The target is a thiol-disulfide isomerase or thioredoxin from Gammaproteobacteria.

Target sequence: MSQNFRNKLMCIGLLIGCIFNSYADQAKSAAADFTLKSQSGENLRLQEMRGEVVLINFWASWCGPCRQEMPYLEKIQQKYHDLGFTVLGINVEEDSTAAKALLKELSVSFPILFDDKNTVSEMYKVDAMPMTVLVDRDGYQRYLHRGYQSGDEVKYQKIIKALLRE

Starting binder: RLSKEERKELAKELKEATKELYSQRFERRKRRARGEEDEDEEEEEEEEKLLKELRKLMQEGFDEIDRDDEEEELERQ

Co-folded model of the target and the binder:
Amino acid sequence: MSQNFRNKLMCIGLLIGCIFNSYADQAKSAAADFTLKSQSGENLRLQEMRGEVVLINFWASWCGPCRQEMPYLEKIQQKYHDLGFTVLGINVEEDSTAAKALLKELSVSFPILFDDKNTVSEMYKVDAMPMTVLVDRDGYQRYLHRGYQSGDEVKYQKIIKALLRE
Amino acid sequence: RLSKEERKELAKELKEATKELYSQRFERRKRRARGEEDEDEEEEEEEEKLLKELRKLMQEGFDEIDRDDEEEELERQ
């Protein structure tokens, strides 16, 4: 083992106190994998999206803040998609009729997935509507936000840029 | 200076290359979890070099976004 490699390991150990969050982030849990059917009819699996930063947004058609947030998520998608960013809009409703009607009015380009059995929303312990999870290029969960109020999208963009640059 | 169309084509190529590298990293981590080792060190070194190069190439895309954000902020004033 080269001397340079050993020195790097020692430096990492000595900096634990100052960069503990960075070390903890590397040790954070993988985002739970799932496969859901999209509005286009294709199955989409999170594990197959390595190399992309993924924003998972749990939403419902009856949720006012969800409807307010979606146009901003579309703007973020348009801005960062070419750099390897994708929004996944996971609808949590057992009956998708109302959600599909709303989507005809909203023009979003990101995938909409239907969690009609709530298996994925239960796995992610969704306890707020909307709920947003950011997943890095390696598939680790890096950020969780419950609810939505105006201006939260600025915070999302800052984190998305940081994750894309890693 | 690249045209808008050339930048979109480059971004597509960079995105595909990045996804391939991260897919290889994920598969290597699965092999490591199963206790398979020796070829992984060489793969990690080559991967790190390629990721550094891809990040450099993507920097122009981030610079463009930063310029757009500055313009948008000025319009709010």

Every structure and effect on binding described here comes from computation, with nothing measured in the laboratory.

What happens with Q59S+I65F, both in the binder's second helix? Q59 only grazes target R165, while I65 rests against target K79 and Y80.

Result: The variant is predicted to diminish binding sharply, so the starting design remains the template on which mutations are made. The binder docks differently, with S59 still grazing R165 and F65 finding no stable partner. The larger ring may not fit among these neighbors, though the serine could share the blame.

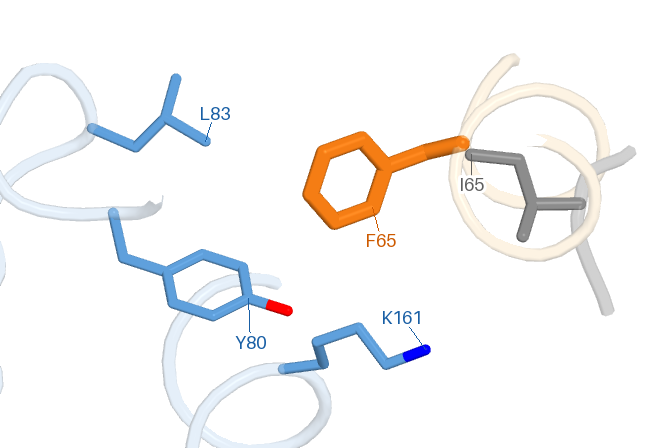
I65F near target Y80, L83 and K161 (blue), with the old binder overlaid on the new pose, the old side chain gray and the new one orange. Dashes in these pictures mark polar contacts in a single prediction; the text goes by what most predictions agree on, which may be fewer bonds.

How does R25K+F26Y+R29N+G61A fare? In the binder's first helix, R25 and R29 form salt bridges with target D138, and F26 lies against target Q47 and R50. In the second, G61 brushes target L83.

Result: It ranks worse and is dropped. K25 keeps its bridge but loses its packing, N29 lets go, and A61 stays marginal. In a shifted pose, Y26 gains a hydrogen bond to Q47, and binder K15 gains one to the backbone of target H81. These probably fail to repay the looser grip on D138.

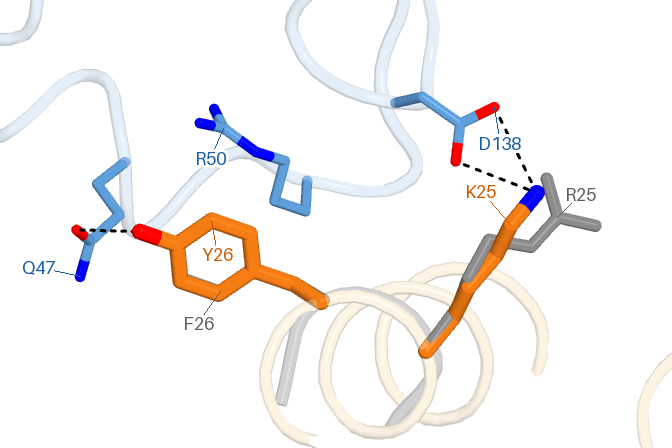
F26Y and R25K beside target Q47, R50 and D138.

What about the aromatic pair K19F+M58Y? First-helix K19 contacts target G51 and pairs with target E52, while second-helix M58 just reaches target L83 and R137.

Result: Predicted binding is about the same, and the template stays. F19 moves to target E48, and Y58 settles on L83. Binder K15 leaves target G84 and takes over the E52 salt bridge, which may cushion the loss of K19.

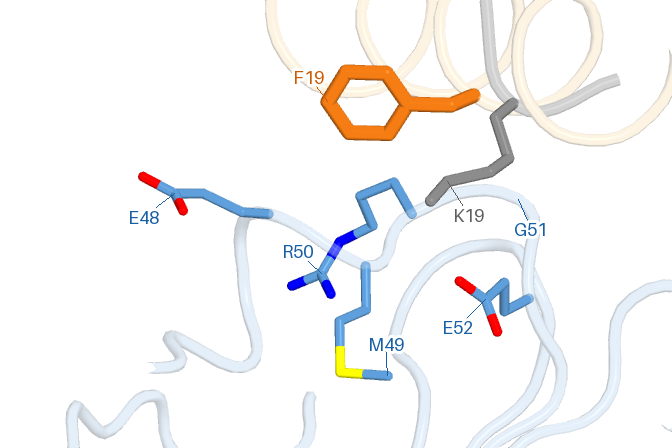
K19F with target E48, G51 and E52.

Does K15M+F62Y help or hurt? Binder K15 lies over target G84 in a loop, and F62, on the second helix, nestles among target L83, L164 and R165.

Result: The modelled interaction gets weaker, and the pair is discarded. M15 still covers G84, but Y62 retains only L83, and binder A11 leaves target D82. A hydroxyl may suit this largely nonpolar patch poorly, or the charge at position 15 may matter.

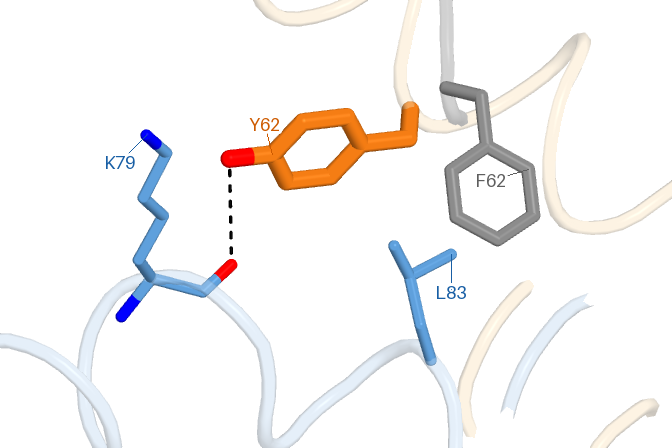
F62Y near target K79 and L83, with the old binder overlaid on the new pose.

What follows from K12R+F62V+I65F+D69Y? First-helix K12 has no lasting contact. Along the second helix, F62 meets target L83, L164 and R165, I65 meets target K79 and Y80, and D69 forms a salt bridge with K79.

Result: The combination is expected to enhance affinity and becomes the template. R12 lies against target D82 in a salt bridge. V62 contacts target L83, K161 and R165, F65 covers D82 and L83, and Y69 leans on K79. As the pose shifts, binder K15 hydrogen-bonds to the backbone of target H81, and binder Q59 forms backbone-mediated hydrogen bonds with R165. F65 found no partner earlier, so shrinking residue 62, a helical turn away, may let the ring settle. No single mutation can be credited, however.

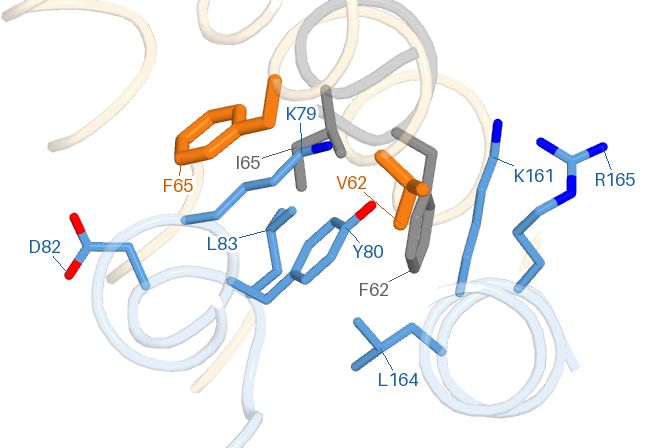
F62V and I65F among target D82, L83, K161 and R165, with the old binder overlaid on the new pose.

Where does K15N+D63E lead? K15 touches target G84 and bonds to the backbone of target H81, while second-helix D63 pairs with target R165.

Result: It is computed to be strongly unfavorable and is set aside. N15 only skims the target, E63 loses the salt bridge, and binder Q59 loses a hydrogen bond to R165. Reach is a plausible cause, since asparagine is shorter than lysine and glutamate carries its charge farther out than aspartate.

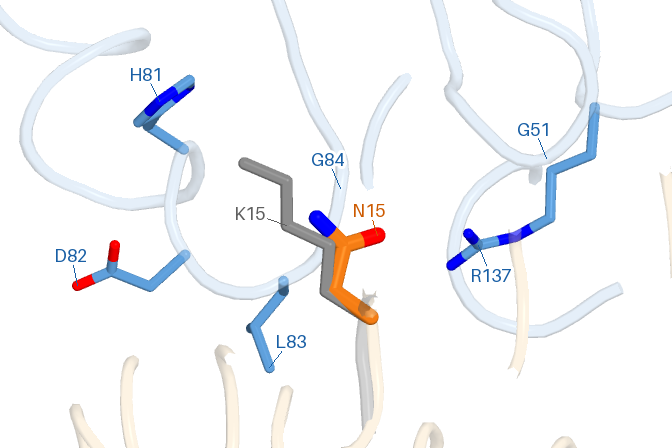
K15N with target H81, D82, L83 and G84.

And R12E+L50F+E53D+R55F? R12 pairs with target D82. On the second helix, R55 rests on target E166, L50 grazes target L9, and E53 grazes target G13 and L14.

Result: This variant ranks far worse, leaving the template unchanged. E12 puts a negative charge beside D82, and the other new residues make no lasting contact. Binder Q59 loses its hydrogen bonds to target R165, and binder K19 leaves target G51. Charge repulsion is a likely contributor, though it is not tested alone.

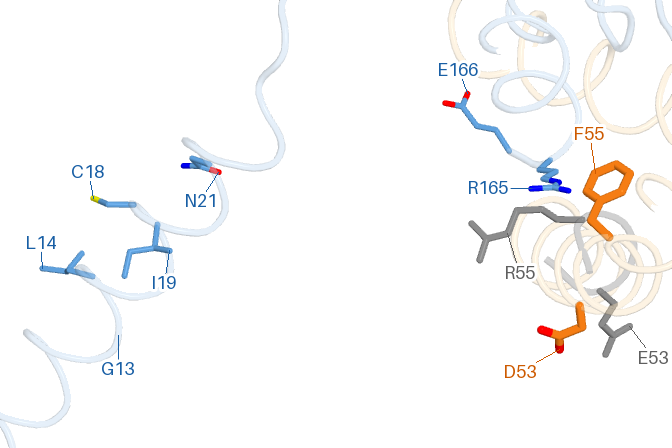
R55F and E53D with target G13, L14, R165 and E166.

What do the glutamates of F26E+Y69E bring? F26 currently lies against target Q47 and R50, and Y69 against target K79.

Result: They are expected to reduce affinity greatly and are not kept. Yet E26 forms a salt bridge with R50 and a hydrogen bond with Q47, and E69 pairs with K79. Elsewhere, binder F65 leaves target D82, and binder Q59 and D66 lose hydrogen bonds to target R165 and Y80, respectively. Surface salt bridges compete with water and may be poor compensation for aromatic packing and a disturbed pose.

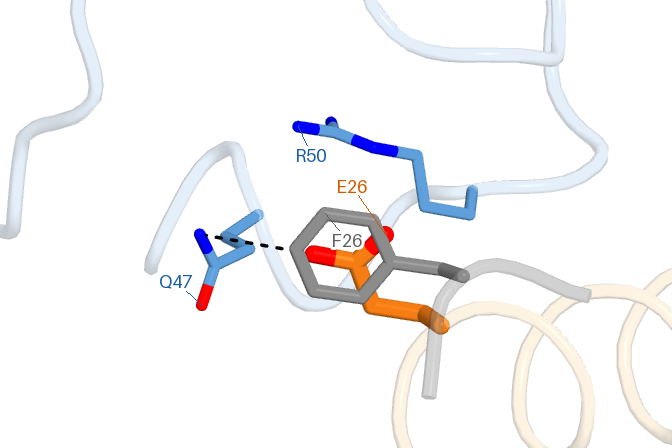
F26E beside target Q47 and R50.

How does the interface respond to E20I+F26G+K52E+G61A? Binder E20 and K52 touch F5 and F20, respectively, in the target's N-terminal stretch. F26 contacts target Q47 and R50, and G61 brushes target L83.

Result: The ranking hardly moves, so the template holds. G26 and E52 of the binder make no stable contact, and its F65 leaves target D82. Meanwhile binder A61, L21 and L50 meet target M1, I16 and I19, and binder E6 pairs with target R6. These gains outside the main site may offset the losses, so F26 is not necessarily idle.

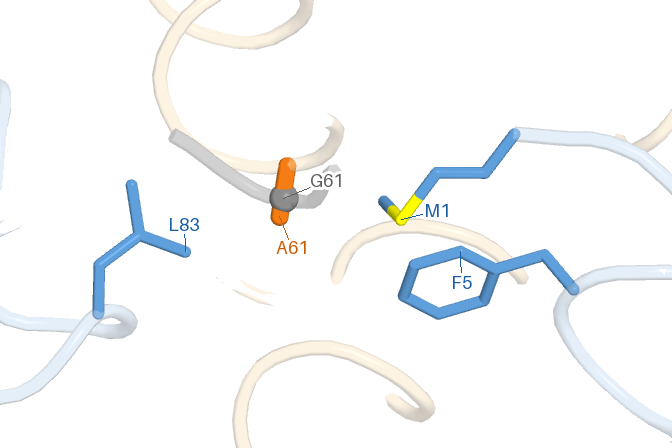
G61A with target M1, F5 and L83.

What is the effect of E53M+R55Q? E53 lightly touches target G13 and L14, and R55 lies along target E166.

Result: Expected affinity is essentially level, and neither mutation is adopted. M53 has no regular partner, while Q55 stays against E166 and hydrogen-bonds to its backbone. That contact apparently does not require a positive charge.

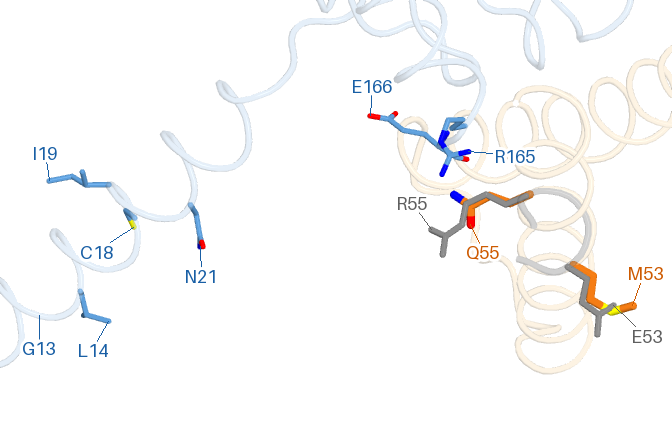
R55Q and E53M with target G13, L14, R165 and E166.

What would you expect from K15N+A17R+K19Y+Y69R? K15 engages target H81 and G84, first-helix A17 touches target L9, K19 holds target G51 and E52, and Y69 rests on target K79.

Result: Predicted binding diminishes steeply, and the variant is rejected. The binder cannot be placed reliably, so contacts offer no explanation. K15N has now appeared in two large declines, and an arginine near K79 could be repelled, but both remain suspicions.

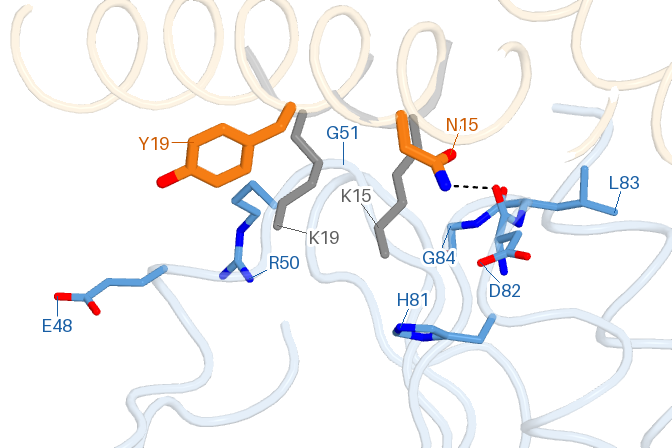
K15N and K19Y near target G51, H81, D82 and G84.

How about A11G+T18M, both in the first helix? A11 sits against target D82, and T18 against target R137.

Result: The pair is predicted to boost binding and is carried forward as the template. G11 only skims target D82 and L83, and M18 keeps the R137 contact. The pose adjusts so that the backbones of binder R12 and target D82 share a hydrogen bond, and binder K15 reaches L83. Removing a methyl group may let the helix approach this loop, while flexible methionine may fit better along the arginine. Their contributions cannot be separated.

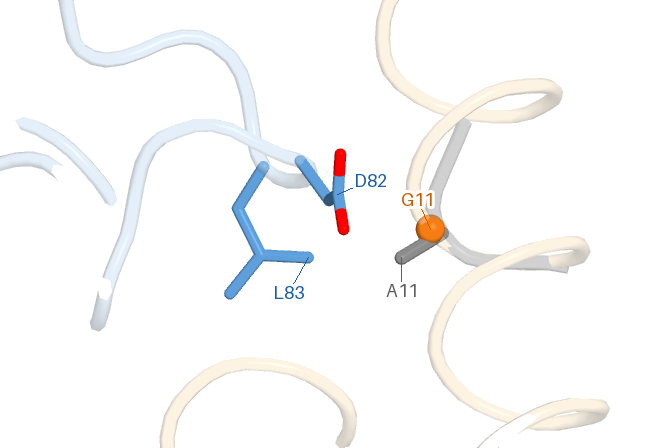
A11G beside target D82 and L83.

What comes of S3T+K19R? S3 lies in a binder loop without a regular partner, and K19 contacts target G51 and pairs with target E52.

Result: The modelled interaction is about as strong as before, and the template is retained. T3 remains unengaged, and R19 keeps the E52 salt bridge while giving up G51. Either positive side chain seems to serve here.

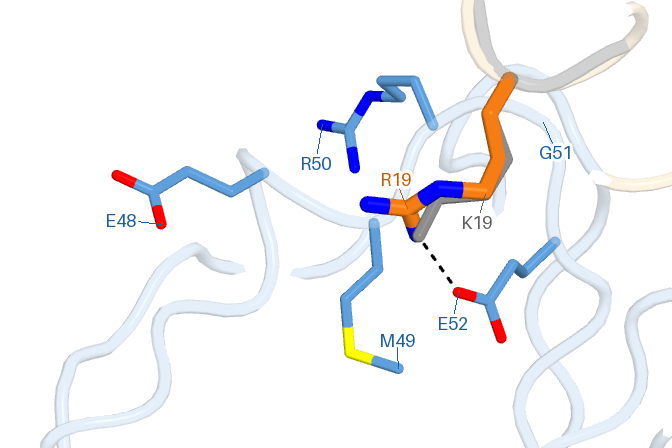
K19R with target R50, G51 and E52.

Which way does M18L+E45A+Q59G+D66E go? M18 lies on target R137. In the second helix, E45 is unengaged, Q59 hydrogen-bonds with target R165, and D66 bridges target K79 and K161 while bonding to target Y80.

Result: The set is computed to be highly unfavorable and goes no further. No dependable pose emerges to show why. Glycine could loosen the helix as it removes the glutamine side chain, and a longer acid at 66 could misalign that polar network.

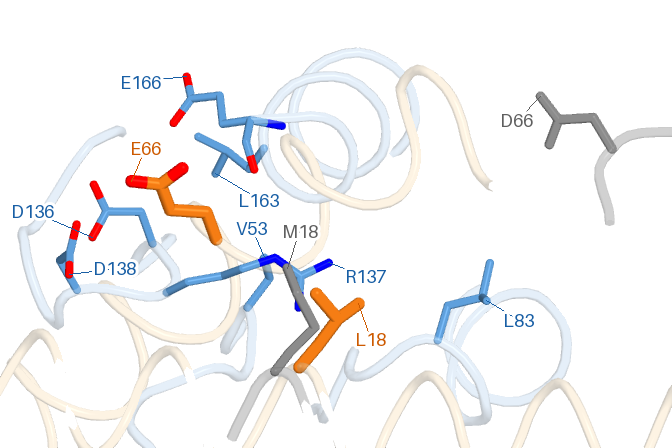
D66E and M18L overlaid on the earlier pose, with target L83, R137, D138 and L163.

What does E9A+S23G+G61A+Y69F do? In the first helix, E9 has no stable contact and S23 grazes target R50. G61 brushes target L83, and Y69 leans on target K79.

Result: It ranks about level with the template, which stays. The contacts change little, and F69 rests on K79 as tyrosine did. This suggests that the ring does the work, presumably against the lysine's hydrocarbon stem, and the hydroxyl is dispensable.

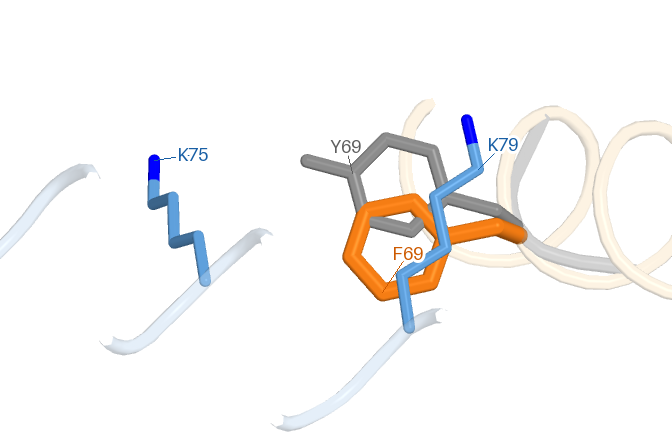
Y69F beside target K75 and K79.

How is K15W+R55P received? K15 now stretches across target D82, L83 and G84, and R55 contacts target E166.

Result: The modelled interaction gets much weaker, and the template stands. With the binder's placement uncertain, only general chemistry offers reasons. Tryptophan may be too bulky against the loop, and proline, lacking an amide hydrogen, may break the second helix.

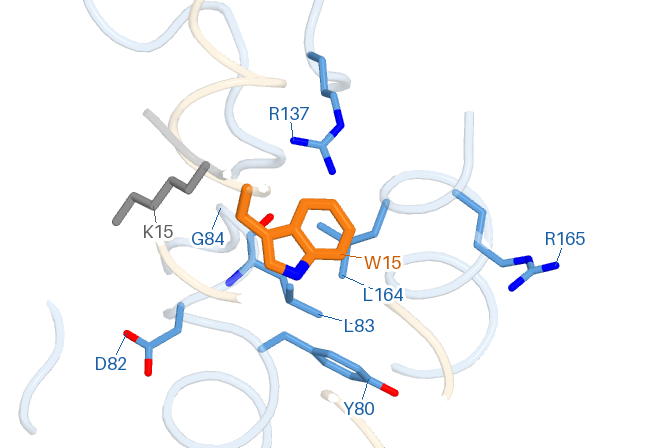
K15W overlaid on the earlier pose, with target D82, L83, G84 and R137.

What happens with K8I+Y22E+R29S+Y69Q? In the first helix, K8 just reaches target D82, Y22 spans target R50, G51, R137 and D138, and R29 pairs with D138. Y69 lies on target K79.

Result: The variant is expected to reduce affinity severely and is not adopted. There is no trustworthy pose to inspect. Losing both rings and a salt bridge, while placing an acid near D138, could plausibly account for the decline.

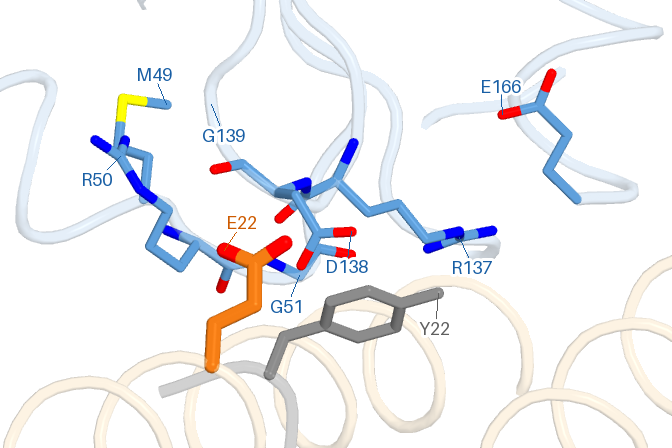
Y22E overlaid on the earlier pose, with target R50, G51, R137 and D138.

The best design overall carries A11G+K12R+T18M+F62V+I65F+D69Y. It ranks far better than the start, and its interface is predicted with confidence.

Final binder: RLSKEERKELGRELKEAMKELYSQRFERRKRRARGEEDEDEEEEEEEEKLLKELRKLMQEGVDEFDRDYEEEELERQ

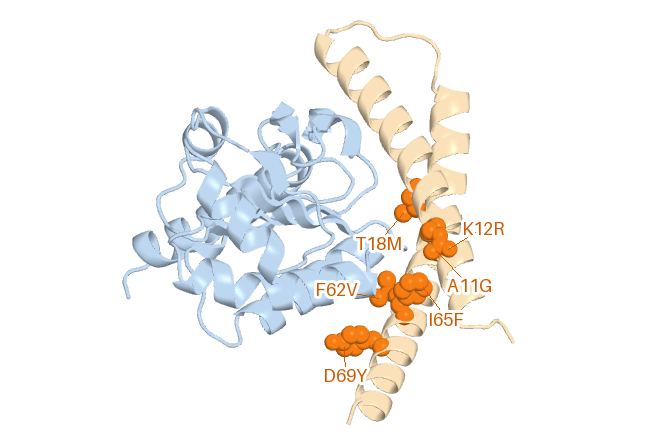
The final complex, with the target pale blue, the binder pale orange and the side chains that differ from the start as orange spheres.

So what does this target want? The predictions favor two helices gathered around its D82 to G84 loop, although each preference is inferred from mutations made in groups. On the binder's first helix, they favor a tiny residue at 11, arginine at 12 for target D82, lysine at 15 along the loop, and methionine at 18 against target R137. Farther along, lysine or arginine at 19 pairs with target E52, tyrosine at 22 spans target R50 and R137, and arginines at 25 and 29 hold target D138.

On the second helix, they favor compact valine at 62 together with phenylalanine at 65 around target L83, and an aromatic ring at 69 against target K79. Glutamine at 59 and aspartate at 63 engage target R165, while aspartate at 66 links target K79, Y80 and K161.

The predictions disfavor variants that put acids beside target D82 or D138, replace binder K15, lengthen those aspartates, or place proline in the second helix. They also disfavor trading the rings at binder positions 26 and 69 together for glutamates, even though new salt bridges form.